# A nanobody against CutA

The target was the periplasmic divalent cation tolerance protein (CutA) from Nitrososphaerota.

Target sequence: MKPVIIVSTFPSKQSVTSIAKLLVKKKLVACVNITKISSVYTWEKKIENRDEYLALFKTTKKINQY

Starting nanobody, numbered sequentially along the chain: EVQLVESGGGLVRAGGSLRLSCAASLRASNLGIVVGGWFRQDPGKEREFVAAILWIGSDTSYPDSVKGRFTISKDNARNAVYLQMNNLKPEDTAVYYCAVLVFDSELLVFIFYWGQGTQVTVSS

Structure prediction before any mutation:
Amino acid sequence: MKPVIIVSTFPSKQSVTSIAKLLVKKKLVACVNITKISSVYTWEKKIENRDEYLALFKTTKKINQY
Amino acid sequence: EVQLVESGGGLVRAGGSLRLSCAASLRASNLGIVVGGWFRQDPGKEREFVAAILWIGSDTSYPDSVKGRFTISKDNARNAVYLQMNNLKPEDTAVYYCAVLVFDSELLVFIFYWGQGTQVTVSS
């Protein structure tokens, strides 16, 4: 192998982009795919819907050393 | 679960300095910090990246707006992240949020956790 794919969500495009660039620059990840998503969840007994950013981090097994 | 506690905000005159601190508590052995960081937010705007540091090693990243004035640092033993802010300007006024990107090795996910924020106000 084999790439390891790590999934995460971020609250804003700036946050996901800034962190992704750092990880790619230091070669902890080979690439990050980012897409805007809608998240649905319960908060304080109400159903909420918020926009978030989904990131797929394509790494090697080296990330497991963390 | 991960909890973040920020401190060190306040009111300071332009040209002054503040040091922000953030302590992370990780309640499971399968959790590890990958990146420590700071963001800031004006009301009604998206959170703005301020600084990040890799948890293994010491590599850092800053936007041009704070380069040379702000320094992020960490203490791995205490799970702490710091932001030294020098030569503060009125435009640095914002709520500053500590953030960590955490690897959960059982679930194979990164999870981004945020503090509750600390107000920094820079008067002219």

All structures and binding outcomes here came from computed models, and none was measured.

## The helix face and the strand edge

The first variant carried L54Q in CDR2, which diminished predicted binding. L54 had rested against the target's L22, K26 and L28, at the end of a helix. With glutamine, the model found no reliable binding position, perhaps because an amide suited this largely greasy patch poorly. The starting sequence remained the working design.

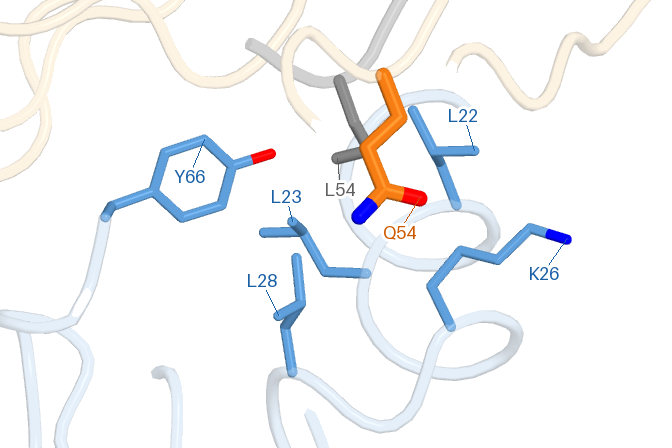
L54Q, with the old side chain in gray, the new one in orange and target residues L22, L23, K26, L28 and Y66 in blue. Only one of the repeated predictions is pictured each time, with dashes for its possible hydrogen bonds; the text follows the consensus of the predictions, so the two can differ.

Once L108Y was made in CDR3, the binder was predicted to grip about as tightly as the working design. Leucine had only grazed the target's strand at I5, I6 and V7, whereas tyrosine lay against its V4 and I6. The closer contact brought no clear benefit, and L108 stayed.

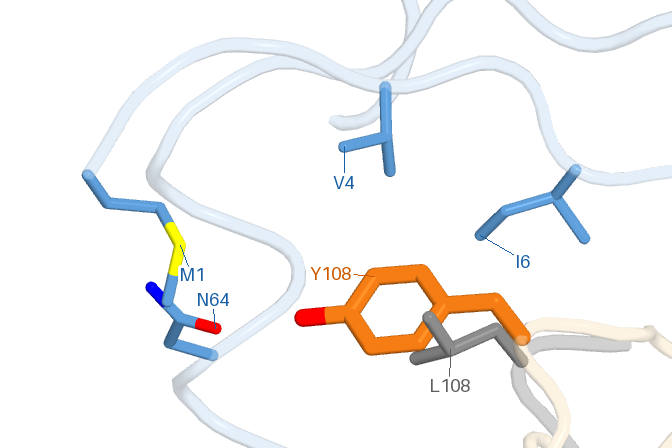
L108Y with target residues M1, V4, I6 and N64.

## CDR3 over the sheet, with CDR1 alongside

When V34G in CDR1 and L101P in CDR3 were introduced together, modelled binding declined. V34 had touched the target's Y66 and L101 its F10, and the variant could not be placed with confidence. Glycine removes a side chain and proline restricts the backbone, so either could have disturbed the loops. Neither was kept.

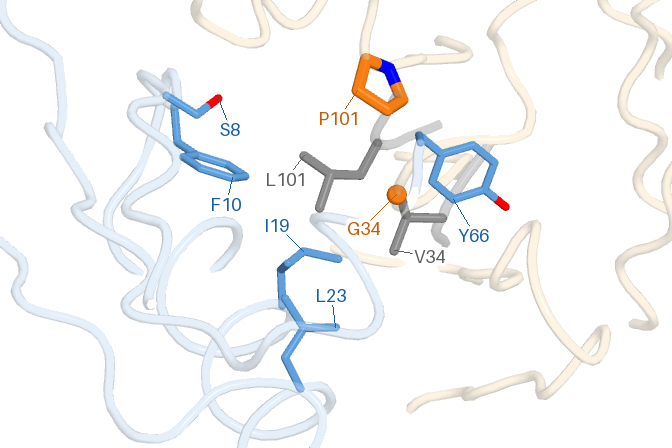
V34G and L101P with target residues S8, F10, I19, L23 and Y66.

For L101Y alone, predicted binding was lower. Leucine's contact with the target's F10 gave way to an uncertain model with no contacts to interpret. A bulky ring with a polar tip may have been hard to fit there, and leucine was retained.

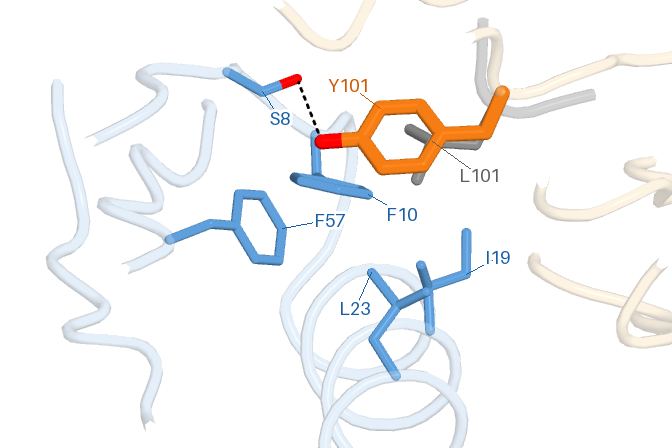
L101Y with target residues S8, F10, I19, L23 and F57.

Against the working design, F110M in CDR3 was computed to bind far more strongly. Like phenylalanine, methionine sat against the target's I6, F57 and I63, while its backbone hydrogen-bonded to the target's V7 backbone and to S8. The differences lay elsewhere: binder L108 gained a backbone bond to target V7 and binder F103 reached target N64, although binder L54 lost target L28. The flexible methionine may have filled the same hydrophobic site while letting CDR3 pair more closely with the strand. F110M entered the working design.

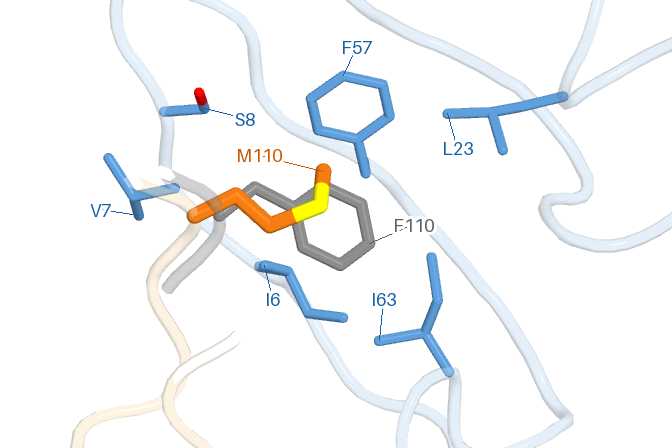
F110M with target residues I6, V7, S8, F57 and I63.

For the variant with G32R in CDR1 and F103L in CDR3, binding was expected to be stronger than the working design's. G32 had made no consistent contact, whereas arginine leaned on the target's N64 and hydrogen-bonded to its backbone. Leucine at 103 kept phenylalanine's contacts with target I6 and I63 but gave up N64. The new hydrogen bond was a plausible contributor, but the two effects could not be separated. Both swaps were carried forward.

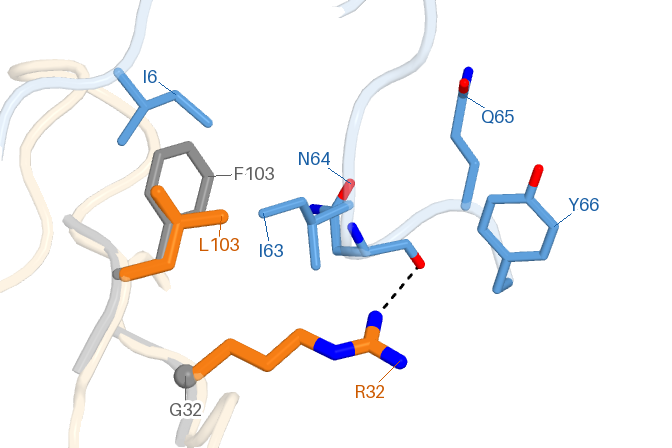
G32R and F103L with target residues I6, I63, N64, Q65 and Y66.

## Across the helix and the sheet

The next variant examined L54H, which greatly diminished predicted binding. In the working design, leucine touched the target's L22, L23 and K26. Histidine traded L23 for L28 and hydrogen-bonded to target Y66. Elsewhere, binder F112 gained target I19 and binder S61 lost target L22. As with glutamine, a more polar residue seemed a poor substitute on this patch, even with an added hydrogen bond. L54 stayed.

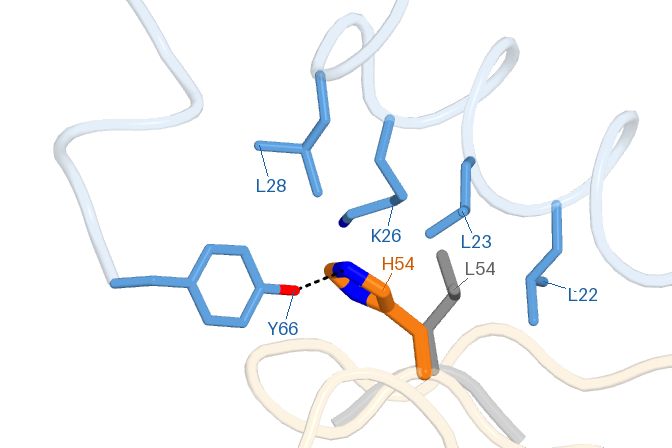
L54H with target residues L22, L23, K26, L28 and Y66.

With R32Q and M110L made together, the binder was predicted to hold the target more loosely. Glutamine only brushed the target's I63 and N64, losing arginine's bond to the N64 backbone. Leucine reproduced methionine's contacts with target I6 and F57 and its backbone bonds to V7 and S8. The visible loss was at position 32, though a poorer fit of the branched leucine could not be excluded. Both swaps were dropped.

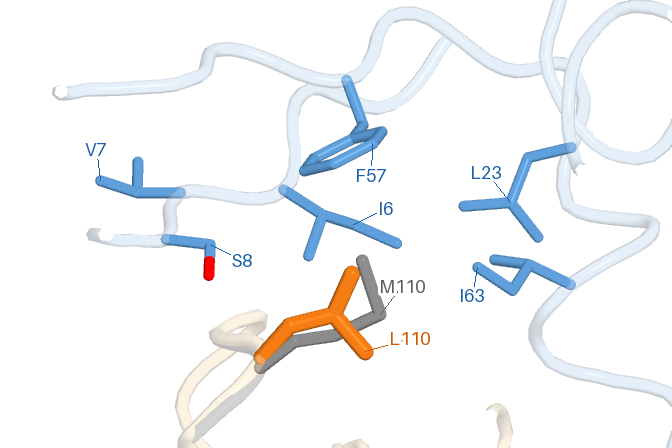
M110L with target residues I6, V7, S8, F57 and I63.

When L101F was introduced, computed binding declined. Leucine had touched only the target's F10, while phenylalanine also reached S8, I19 and F57. Binder F49, W55 and I56 gained contacts too, but R32 lost its bond to target N64, F39 left target P11 and A52 left target I19. The larger ring may have shifted the binder at the expense of its fit elsewhere. It was not adopted.

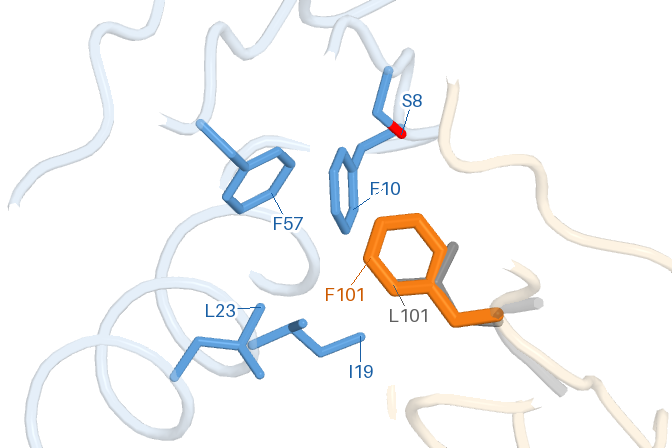
L101F with target residues S8, F10, I19, L23 and F57.

For L101R, predicted binding was far lower, and the swap was discarded. No dependable model of the complex emerged. Replacing the leucine beside the target's F10 probably put a long, charged side chain in hydrophobic surroundings, where shedding water is costly.

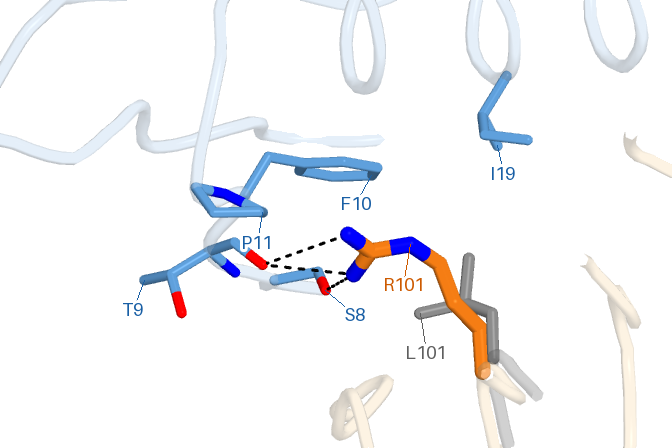
L101R with target residues S8, T9, F10, P11 and I19.

Compared with the working design, R32Y with A52L in CDR2 was modelled as far weaker. Tyrosine lost arginine's hold on target N64 and merely skimmed Y66. A52 had touched target I19, and leucine spread across S18, I19 and L22 of the helix. Despite some gains elsewhere, binder framework residue F39 lost target P11, and F49 exchanged its packing on target Q14 and S15 for a backbone hydrogen bond to Q14. Crowding at the helix, the missing arginine or both could have been responsible. Neither swap was kept.

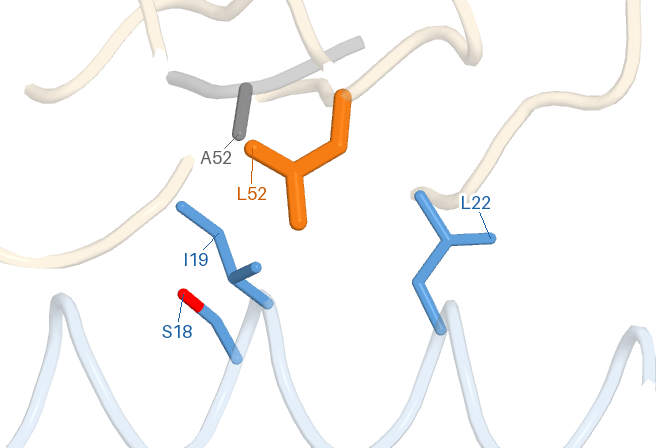
A52L with target residues S18, I19 and L22.

The S61H variant, in CDR2, was expected to bind more weakly than the working design. Both side chains touched the target's L22. With histidine, binder F49 traded packing on target Q14 for a backbone hydrogen bond, F39 lost target P11 and R32 lost its bond to target N64. Extra bulk against the helix may have nudged the whole binder, and S61 was retained.

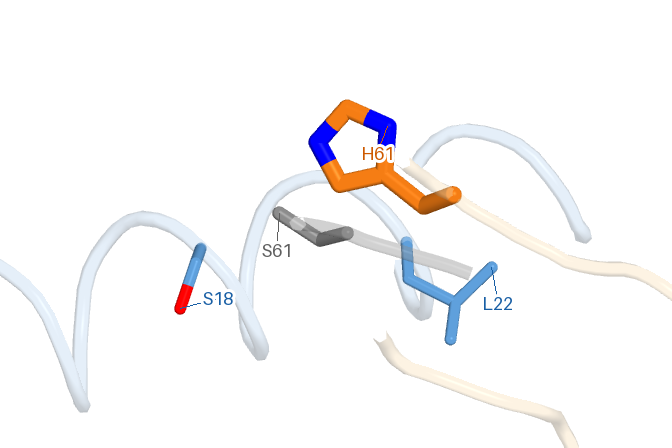
S61H with target residues S18 and L22.

M110R was examined next, and it sharply diminished predicted binding. Methionine had lain against the target's I6 and F57, with its backbone bonded to the strand, whereas the arginine variant had no trustworthy placement. A charge was probably unwelcome in a site that had housed nonpolar side chains. M110 stayed.

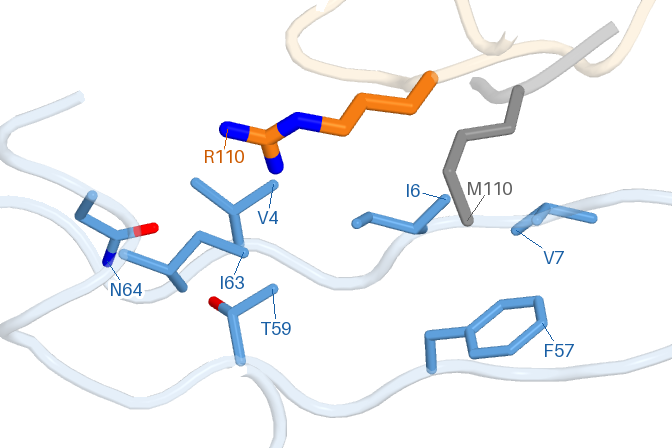
M110R with target residues V4, I6, V7, F57 and I63.

Once L54I and M110L were made, the modelled grip was far looser than the working design's. Isoleucine kept the target's L22 and K26 but lost L23, while leucine at 110 again matched methionine's contacts. Binder V35 and I56 gained contacts, but R32, F39 and F49 lost some. Both swaps preserved hydrophobic character, which suggested that shape mattered too. Neither was tested alone, so the loss could not be apportioned, and both were dropped.

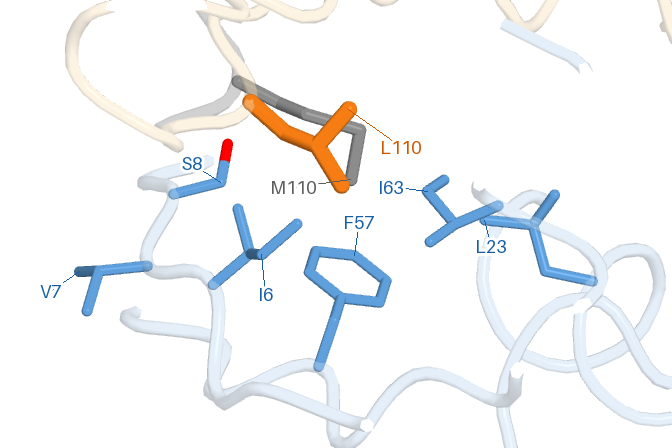
M110L with target residues I6, V7, S8, L23, F57 and I63.

## Around the target's F10 and along the rim

When F112W was introduced into CDR3, predicted binding improved. In the working design, phenylalanine touched the target's F10 and P11, whereas tryptophan touched F10 and I19. Its broader ring may have better spanned the hydrophobic surface between strand and helix. F112W joined the working design.

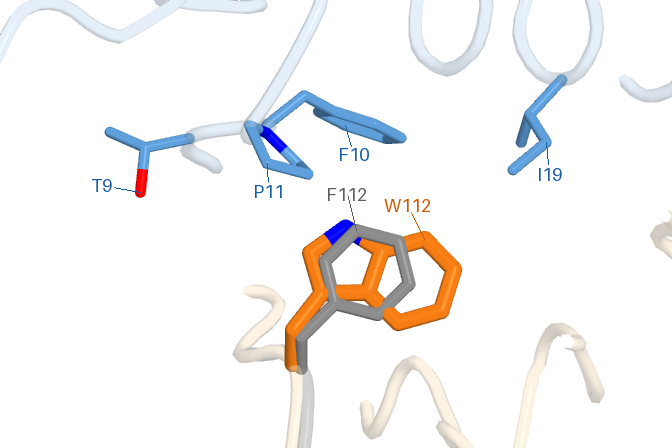
F112W with target residues T9, F10, P11 and I19.

For T60V in CDR2, computed binding was steady. Threonine and valine both only grazed the target's L22, although binder D59 gained packing against target K26. The position seemed too peripheral for the loss of a hydroxyl to matter, and T60 was left in place.

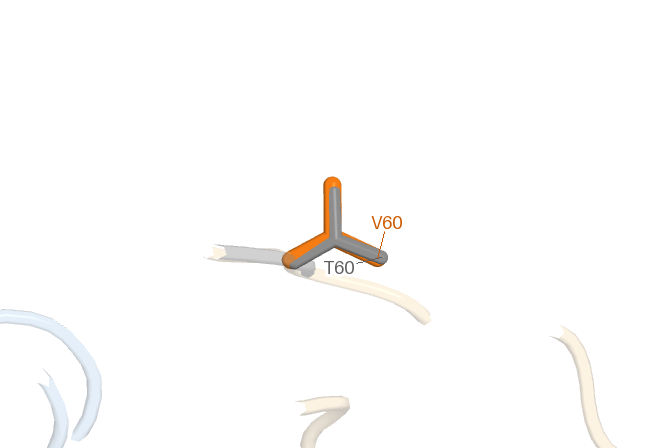
T60V, with no target residue close enough to be drawn.

Set against the working design, V109R in CDR3 was predicted to be equivalent. Both residues made only glancing contact with the target's I6 and V7, and binder R32 gained a bond to the backbone of target Y66. Neighboring side chains in a strand point in opposite directions, which could explain why arginine was tolerated here and not at 110. The swap was not carried forward.

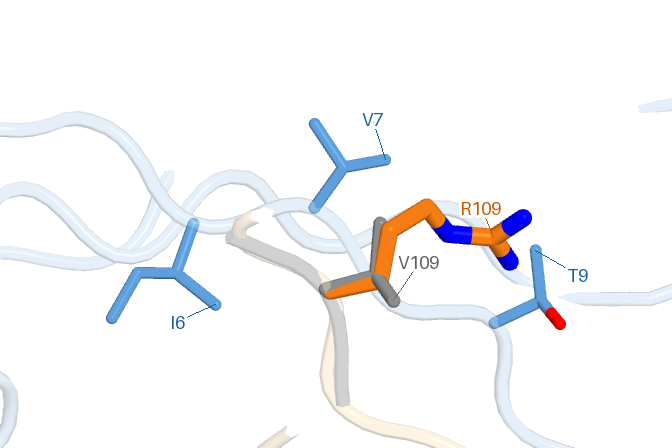
V109R with target residues I6, V7 and T9.

For L101F, now alongside W112, binding was expected to be weaker than the working design's. The ring again added the target's S8, I19 and F57 to leucine's contact with F10. Binder F49 and D59 gained contacts and L54 traded target L23 for L28, but V34 lost target I63 and A52 again lost target I19. The repeat supported the idea that a ring here gained local contact while disturbing the wider fit. L101 stayed.

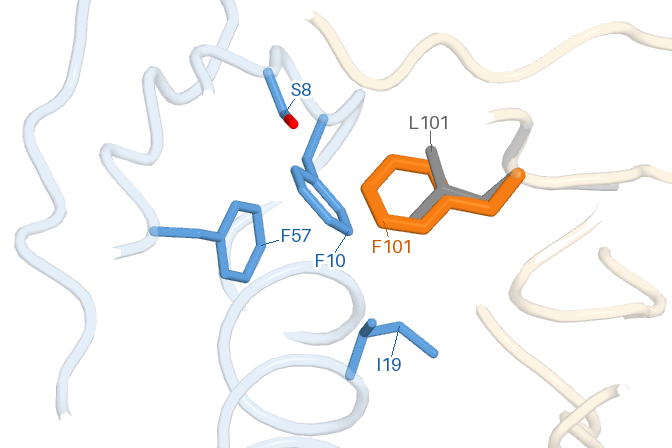
L101F with target residues S8, F10, I19 and F57.

Another variant examined V109M, which left predicted binding essentially unaffected. Methionine, like valine, hardly reached the target's I6 and V7, and binder V34 lost target I63. As with arginine, the side chain here appeared to contribute little, and V109 was retained.

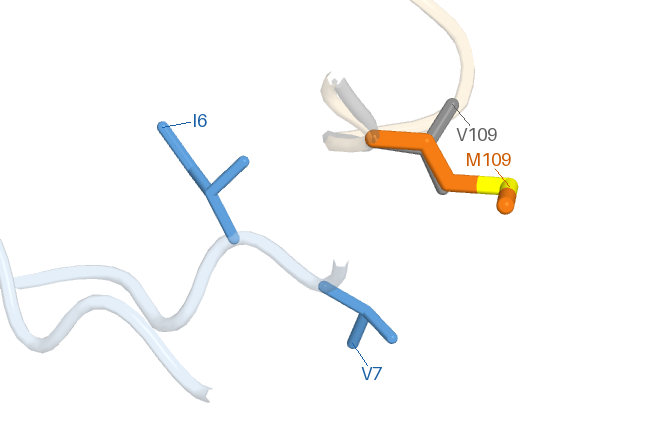
V109M with target residues I6 and V7.

## The whole interface

The best design carried G32R, F103L, F110M and F112W. It was predicted to bind far better than the starting nanobody, and its interface was modelled with confidence.

Final sequence: EVQLVESGGGLVRAGGSLRLSCAASLRASNLRIVVGGWFRQDPGKEREFVAAILWIGSDTSYPDSVKGRFTISKDNARNAVYLQMNNLKPEDTAVYYCAVLVLDSELLVMIWYWGQGTQVTVSS

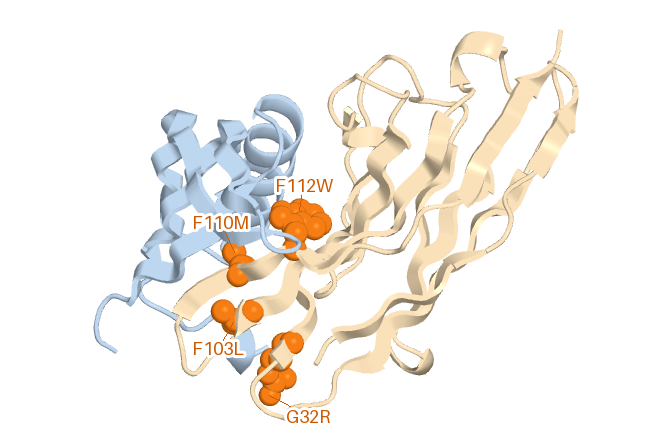
The final complex, with the target in pale blue, the binder in pale orange and the side chains that differ from the start as orange spheres.

The predictions favored a CDR3 that paired with the target's strand at V7 and S8 through the backbones of binder residues 108 and 110, and covered the adjoining surface with well-fitted hydrophobic side chains. That meant flexible methionine at 110 against target I6 and F57, tryptophan at 112 across target F10 and I19, and leucine at 101 beside target F10. Arginine at 32 and leucine at 103 were favored as a pair near target I63 and N64.

Along the target's helix, the models preferred leucine at binder position 54 and small residues at 61 and possibly 52, with the framework's F39 and F49 seated near the helix's start. They disfavored rings or arginine at 101, arginine at 110 and polar residues at 54, even where a swap added contacts. The swaps tried at 60, 108 and 109 made little predicted difference, so those side chains appeared the freest to vary.